The target is a CdiI immunity protein domain-containing protein from Enterobacterales, possibly just one domain of it.

Target sequence: MSYLLRCYFNQDFEVLFGNADETLAAYKATETVEERLQMKAEIDYLLALSLPDDELQDILLNKIDCNYYYPNEWSSSEEWLRHIYKQMN

Starting nanobody, numbered sequentially along the chain: QVQLQESGGGLVQPGGSLRLSCAASGTTISNNGQGWYRQAPGKERELVASILSTGTTLYAESVEGRFTISRDNVKNTLYLQMNSLKPEDTAMYYCRDYWDGSWGQGTQVTVSS

Predicted complex (target, then binder):
């Protein structure tokens, strides 16, 4: 999952890929099944921890450095992570 | 709609065993990750065991070596085999599917002499 956020949701993602869902579609179309499965397992791990949203937000936006500000469009970090998860099926 | 139904709880003596079941509908558990959690009275809900979408299993330190998470993909059912039970394992046990974020209703496990 950190690979997706660092490499696809970089500073230029809107120019490179478009909106967030178009960025996810580019990831899905470009990367292997094995990479997508590993990304799902990383999401499983984060969701299993049931972290407070402020801690999870800090991880995604600051520590991993995701450049898509998903809190403007998603009610919580977990809801956005589940959206990503569902898109990879 | 995802629905989860826990069963298999009960009263057991220390050192005993139980197997919990979580029957799922509205989701295919083999595609997703799931976990077992527990909550003792007056305490926060804590992760006991997780099985990731890759099949990798994870356990809380307090239960490692005693509990085993597994699933039967034909029956679409998640299991928790609990061996060498201790009074500290007394709690309401819940299953959770990570795809939907749903919780089951819980099944009570009571370990007492």
């Amino acid at each position: 999952m950190s690979y997706l956020l660092r490499c696809y949701f970089n500073q230029d993602f809107e120019v490179l890929f478009g909106n967030a869902d178009e960025t996810l579609a580019a990831y899905k179309a470009t990367e292997t099944v094995e990479e997508r499965l590993q990304m799902k397992a990383e999401i499983d791990y984060l969701l299993a921890l049931s972290l407070p949203d402020d801690e999870l937000q800090d991880i995604l936006l600051n520590k991993i450095d995701c450049n898509y500000y998903y809190p403007n469009e998603w009610s919580s970090s977990e809801e956005w992570l589940r959206h990503i998860y569902k898109q990879m099926n | 709609q995802v629905q989860l139904q826990e069963s298999g709880g009960g009263l057991v003596q220390p050192g005993g065993s139980l197997r919990l079941s979580c029957a799922a509908s509205g989701t295919t558990i083999s595609n997703n990750g799931q976990g077992w959690y527990r909550q003792a009275p007056g305490k926060e809900r804590e992760l006991v065991a997780s099985i990731l979408s890759t099949g990798t299993t994870l356990y809380a330190e307090s239960v490692e070596g005693r509990f085993t998470i597994s699933r039967d993909n034909v029956k679409n059912t998640l299991y928790l085999q609990m061996n060498s039970l201790k009074p500290e394992d007394t709690a309401m046990y819940y299953c959770r599917d990570y795809w939907d974020g749903s919780w089951g209703q819980g099944t009570q496990v009571t370990v007492s002499s």

All structures and binding effects here are predicted by computation, with no experimental measurements behind them.

## Trial 1: Leu52Phe

Leu52Phe, in the binder's CDR2, ranks worse than the starting design, which remains the baseline. Leucine packs against target Ala41 and Asp44, whereas phenylalanine trades Ala41 for Tyr45. Binder Gly33 gains a backbone hydrogen bond to Asp44, but binder Tyr37 and Thr54 lose their packing on target Ala48 and Ala41, respectively. The larger ring may unsettle its neighbours in this design.

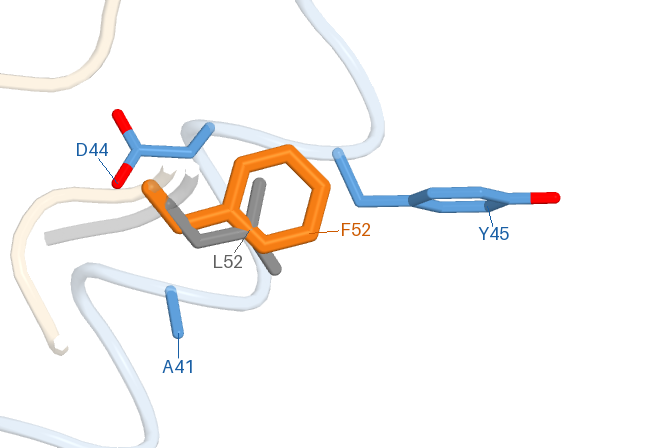
Leu52Phe beside target Ala41, Asp44 and Tyr45, with the old side chain gray, the new one orange and target residues blue. Only one of the repeated predictions is pictured each time, with dashes for its possible hydrogen bonds; some don't hold up in repeat predictions, and the text doesn't count them.

## Trial 2: Ser53Ala

With Ser53Ala in CDR2, predicted binding is greatly reduced. Serine hydrogen-bonds to target Asp44 through both backbone and side chain, and the variant cannot be placed reliably on the target. The starting design seems to depend on the hydroxyl that alanine lacks.

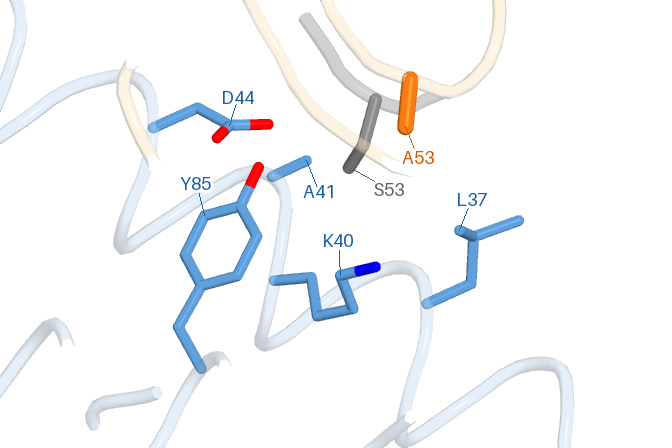
Ser53Ala, overlaid on the baseline pose, near target Lys40, Asp44 and Tyr85.

## Trial 3: Asn32Ile, Leu52Lys, Asp100Gln

Asn32Ile, Leu52Lys and Asp100Gln, one in each CDR, together rank far worse. In the baseline, Asn32 rests against target Tyr85, Leu52 against Ala41 and Asp44, and Asp100 only grazes Arg82. No dependable binding mode emerges. Burying a lysine charge where leucine sat could be costly, but the mutations cannot be judged separately.

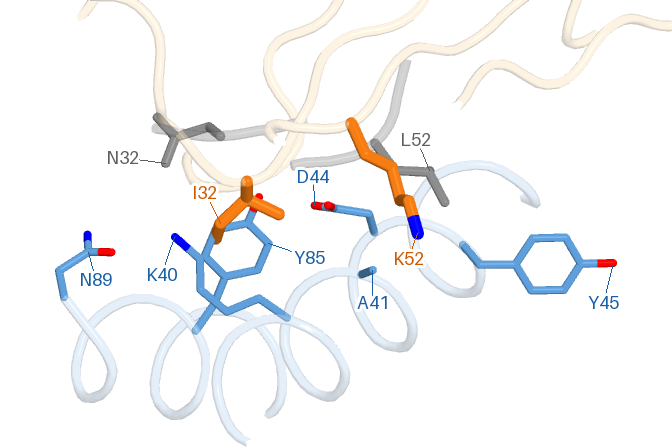
Leu52Lys and Asn32Ile on the baseline pose, with target Ala41, Asp44 and Tyr85.

## Trial 4: Ser50Asp

Ser50Asp, in the binder's CDR2, is predicted to destabilize the complex severely. The serine makes only marginal contact with target Ala48, and the variant's position is uncertain. So light a contact explains little, though a carboxylate beside a nonpolar alanine might give up water without finding a partner.

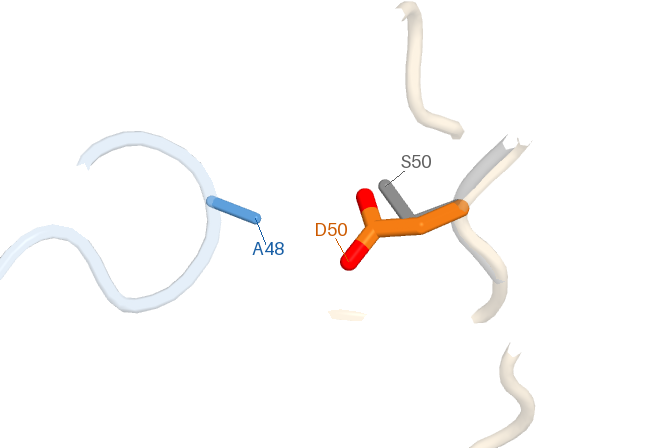
Ser50Asp superimposed on the baseline pose, next to target Ala48.

## Trial 5: Ser50Arg, Ser53Pro, Trp99Val

Combining Ser50Arg and Ser53Pro in CDR2 with Trp99Val in CDR3 ranks much worse. The original residues sit by target Ala48, bond to Asp44, and pack against Tyr85 and Lys86, respectively. The model finds no convincing arrangement for the variant. Proline has neither a hydroxyl nor a backbone NH to offer Asp44, which is one possible cause among these changes.

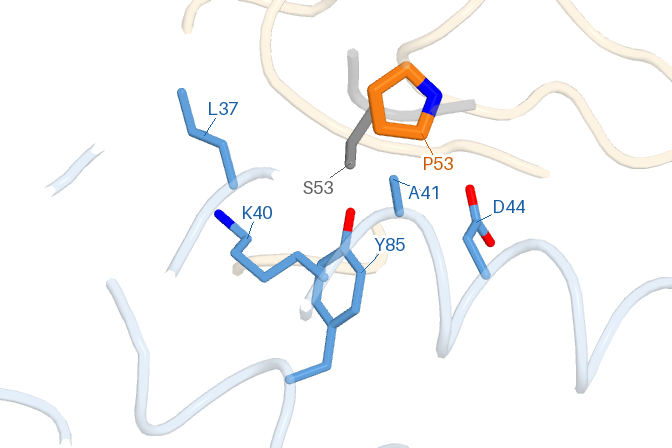
Ser53Pro among target Leu37, Lys40, Ala41, Asp44 and Tyr85.

## Trial 6: Asn32Phe

Predicted binding is sharply reduced by Asn32Phe in CDR1. Asparagine packs against target Tyr85, and although a phenyl ring could in principle stack there, the variant has no well-defined placement. The site may need a compact, polar side chain.

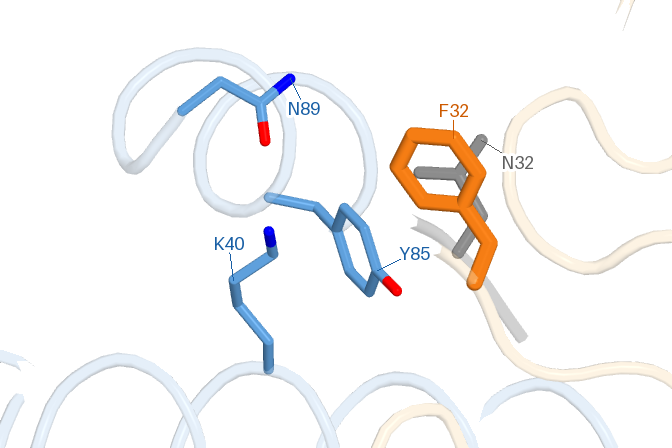
Asn32Phe near target Lys40, Tyr85 and Asn89.

## Trial 7: Thr54Asn, Thr56Gly, Trp99Glu

Thr54Asn and Thr56Gly in CDR2, with Trp99Glu in CDR3, are predicted to stabilize the complex, and all three enter the baseline. Asn54 keeps threonine's packing on target Leu37 and Ala41 and adds a hydrogen bond to Gln38. Glu99 lies against target Tyr85 and Lys86 as tryptophan did, and also bonds to Asn89. Position 56 has no persistent contact before or after.

Binder Ser53 additionally picks up packing on target Lys40 and a hydrogen bond to Tyr85. Adding polar bonds while keeping the packing plausibly explains the gain, though no single mutation can be credited.

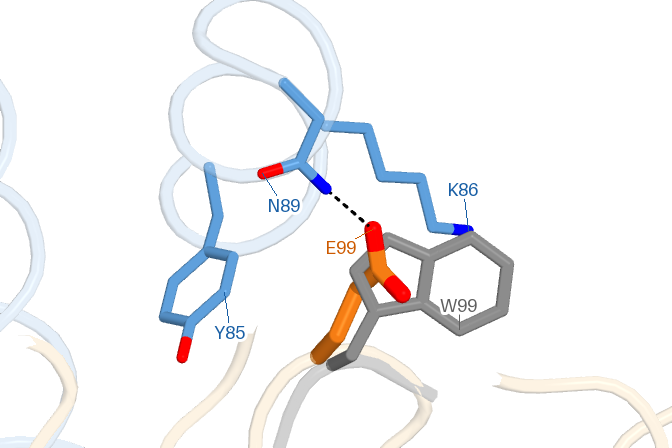
Trp99Glu with target Tyr85, Lys86 and Asn89.

## Trial 8: Leu52Phe

On the new baseline, Leu52Phe leaves predicted binding essentially unchanged. This time the ring retains leucine's contacts with target Ala41 and Asp44 while reaching Tyr45. Keeping Ala41 may be why the penalty of trial 1 disappears, but the added contact brings no clear benefit, and leucine stays.

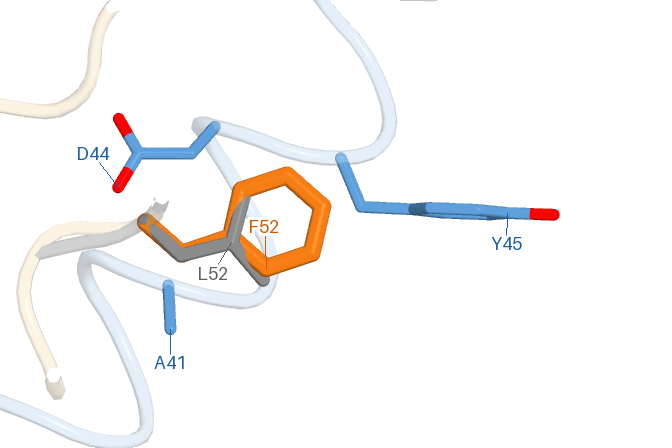
Leu52Phe against target Ala41, Asp44 and Tyr45.

## Trial 9: Asn31Glu, Ser53Pro, Asn54Met

Asn31Glu in CDR1, with Ser53Pro and Asn54Met in CDR2, ranks far below the baseline. Before the change, Asn31 bonds through its backbone to target Lys40, Ser53 bonds to Asp44 and Tyr85, and Asn54 to Gln38. Afterwards the binder cannot be docked with any certainty. Proline again removes the backbone NH at 53, and methionine is a poor hydrogen-bond partner for Gln38, so either could contribute.

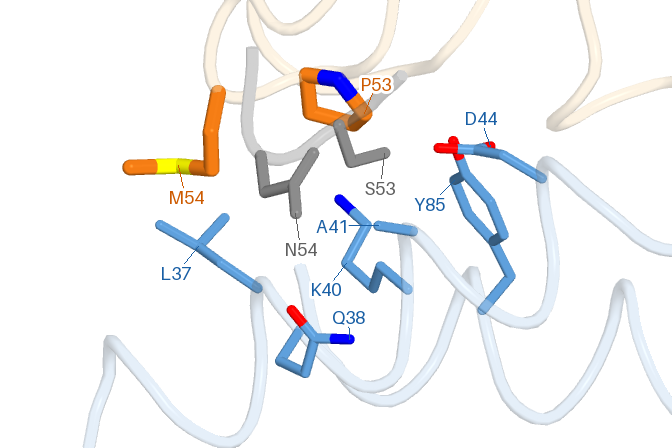
Ser53Pro and Asn54Met mapped onto the baseline pose, with target Gln38, Lys40, Asp44 and Tyr85.

## Trial 10: Ser53Ala

Ser53Ala now improves predicted binding and is carried forward. Alanine gives up serine's side-chain hydrogen bonds to target Asp44 and Tyr85, but keeps the backbone bond to Asp44 and the packing on Lys40. Binder Asn32 gains a hydrogen bond to Lys40.

This reverses the result of trial 2. The mutations from trial 7 may anchor the binder well enough to make the hydroxyl dispensable, leaving a methyl group that suits the aliphatic stem of Lys40.

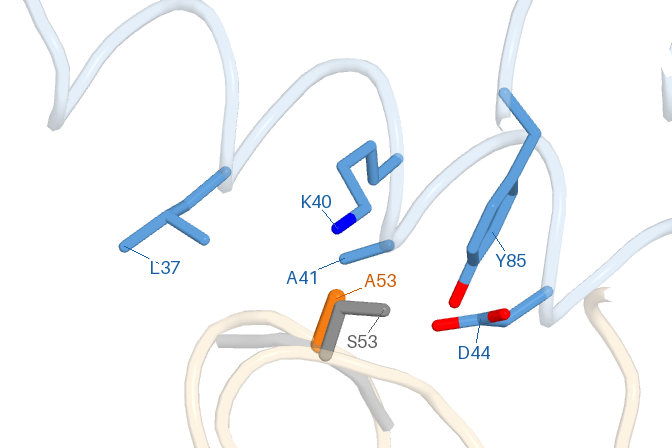
Ser53Ala surrounded by target Leu37, Lys40, Ala41, Asp44 and Tyr85.

## Trial 11: Ala53Glu

Ala53Glu is predicted to destabilize the complex strongly. Alanine fits against target Lys40 with its backbone bonded to Asp44, while the glutamate variant yields no trustworthy pose. Glutamate might have paired with the lysine, but it is probably too long for this spot and would bring negative charge close to Asp44.

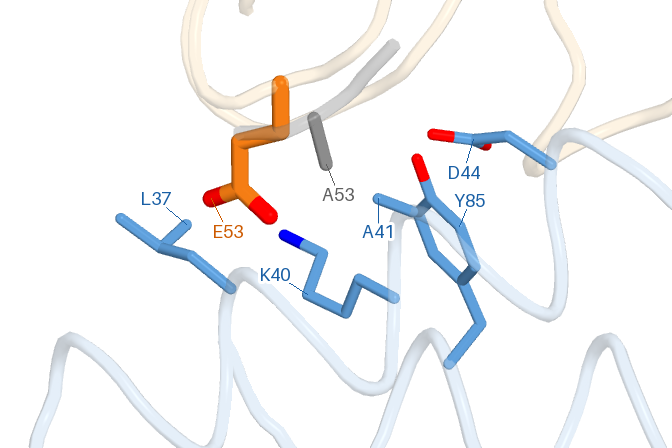
Ala53Glu placed on the baseline pose, near target Lys40 and Asp44.

## Trial 12: Asp100His

Asp100His, in CDR3, ranks better and joins the baseline. Aspartate only brushes target Arg82, and histidine brushes both Arg82 and Lys86. Binder Tyr98 regains the packing on target Leu47 that it had in the starting design. The direct contacts do not explain the gain, especially as a negative charge is removed near basic residues, so the loop may simply sit better.

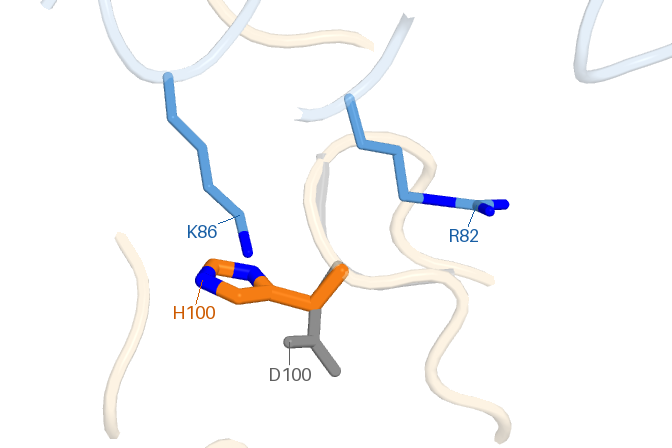
Asp100His beside target Arg82 and Lys86.

## Trial 13: Ser50His, Leu52Phe, Leu58Ser

With Ser50His, Leu52Phe and Leu58Ser together in CDR2, predicted binding is reduced. His50 lightly touches target Tyr45 as well as Ala48, and Phe52 again adds Tyr45 to its contacts with Ala41 and Asp44. Ser58, however, loses leucine's packing on Tyr45. Since Leu52Phe was neutral in trial 8, suspicion falls on that lost packing or on crowding by histidine, though neither is tested alone.

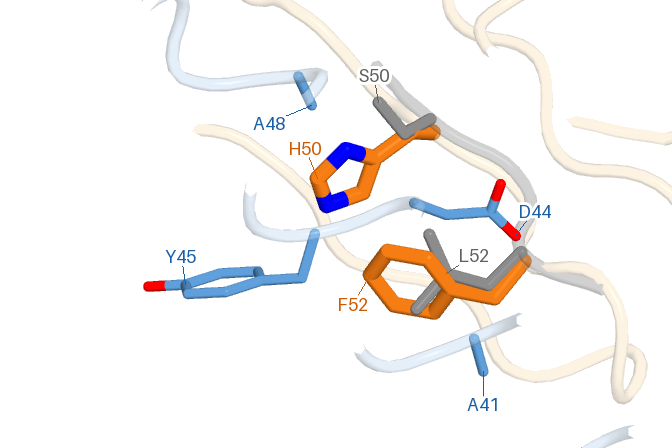
Leu52Phe and Ser50His with target Ala41, Asp44, Tyr45 and Ala48.

## Trial 14: Arg96Gly

Arg96Gly, in CDR3, ranks far worse. Arginine hydrogen-bonds to the backbone of target Leu47, despite lying near the like-charged Arg82, and without it the prediction settles on no clear complex. Glycine removes that bond and may also loosen the loop, which apparently outweighs any relief from repulsion.

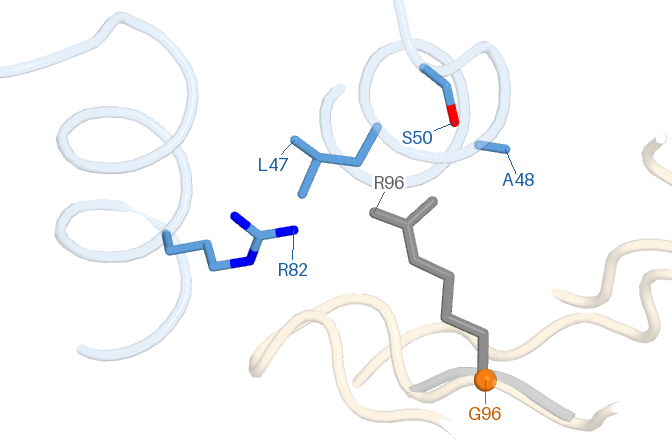
Arg96Gly overlaid on the baseline pose, with target Leu47, Ala48, Ser50 and Arg82.

## Trial 15: Asn32Arg, Leu58Arg, Gly101Leu

The set of Asn32Arg, Leu58Arg and Gly101Leu, spanning all three CDRs, greatly reduces predicted binding. In the baseline, Asn32 bonds to target Lys40 and packs on Tyr85, Leu58 lies against Tyr45, and Gly101 scarcely reaches Arg82. The variant's contacts cannot be read reliably. An arginine at 32 could repel Lys40, but all three mutations add bulk and any could be responsible.

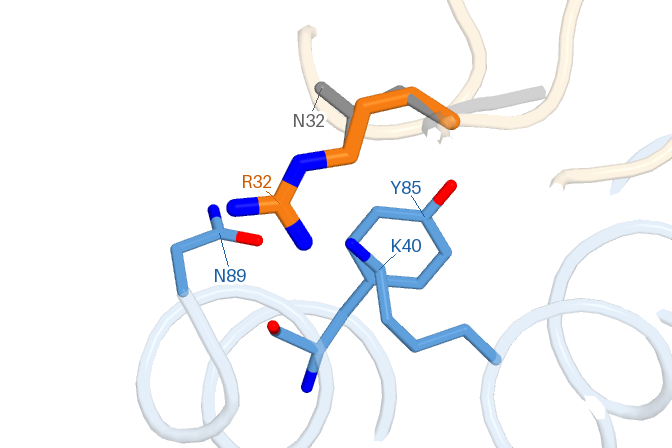
Asn32Arg set on the baseline pose, near target Lys40, Tyr85 and Asn89.

## Trial 16: Asn32Val

Asn32Val is predicted to destabilize the complex markedly. Asparagine's hydrogen bond to target Lys40 and its packing on Tyr85 give way to an unresolved binding mode. Valine is about the same size, so bulk alone is unlikely to explain the losses at this position. The polar amide, or the loop shape that asparagine allows, probably matters.

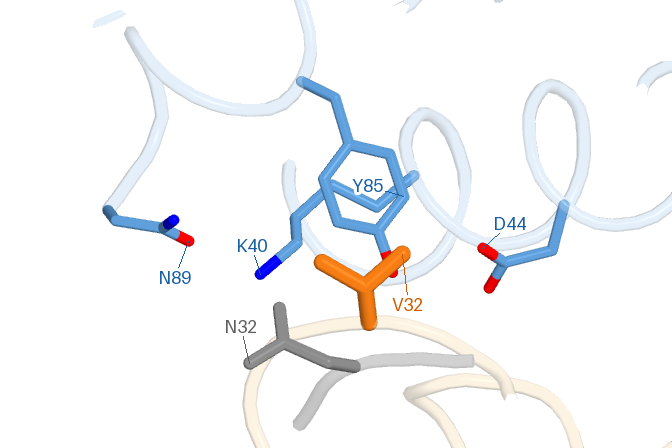
Asn32Val on the baseline pose, with target Lys40, Asp44, Tyr85 and Asn89.

## Trial 17: Asn31Asp, Asn54Gln, Gly101Met

Asn31Asp, Asn54Gln and Gly101Met, again one per CDR, rank much worse. Asn31 packs on target Leu37 and bonds through its backbone to Lys40, Asn54 contacts Leu37, Ala41 and Gln38, and Gly101 sits at the edge of Arg82. The variant finds no credible position. Added charge at 31 or extra length at 54 or 101 might disturb the fit, but the contacts do not say which.

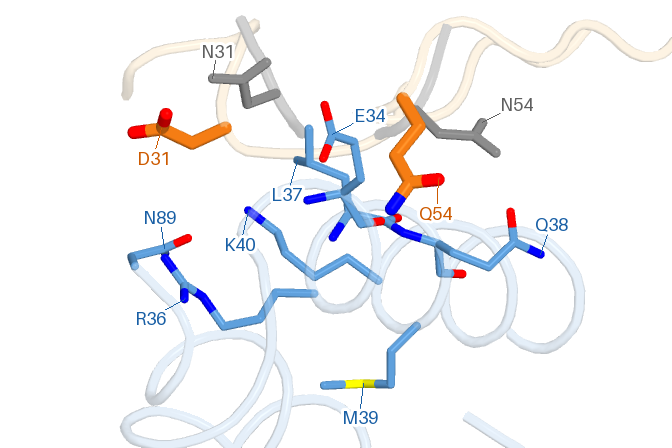
Asn54Gln and Asn31Asp superimposed on the baseline pose, with target Leu37, Gln38 and Lys40.

## What the predictions favor

The best design is the baseline from trial 12, carrying Ser53Ala, Thr54Asn, Thr56Gly, Trp99Glu and Asp100His. It ranks far better than the start, and its interface is modelled with confidence.

Final sequence: QVQLQESGGGLVQPGGSLRLSCAASGTTISNNGQGWYRQAPGKERELVASILANGGTLYAESVEGRFTISRDNVKNTLYLQMNSLKPEDTAMYYCRDYEHGSWGQGTQVTVSS

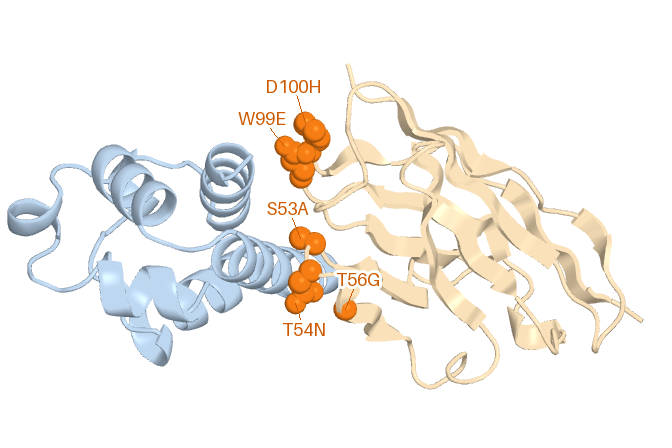
The final complex, with the target pale blue, the binder pale orange and the side chains that differ from the start as orange spheres.

The predictions favor a close fit along the target's helical surface from Leu37 to Ala48. Target Asp44 is central, bonding to the backbone of binder Gly33 and Ala53 and packing against binder Leu52 and Tyr98. Position 53 needs to be small: alanine is preferred once the trial 7 mutations are present, and serine before that. Leucines at binder 52 and 58 cover target Ala41 and Tyr45, and phenylalanine at 52 offers no advantage.

Polar side chains are favored around this core. Binder Asn31 and Asn32 engage target Lys40, and Asn54 reaches Gln38. Binder Arg96 and framework Tyr37 bond to the backbone of target Leu47 and Ala48, respectively. On the helical stretch bearing target Tyr85 and Lys86, binder Glu99 supplies packing and a bond to nearby Asn89, while histidine is preferred to aspartate at binder 100.

The clearest things to avoid in the binder are hydrophobic replacements for Asn32, an acidic residue at 50 or 53, and glycine in place of Arg96. Proline at 53 and the loss of Leu58 also look unfavorable, though they were tried only alongside other mutations.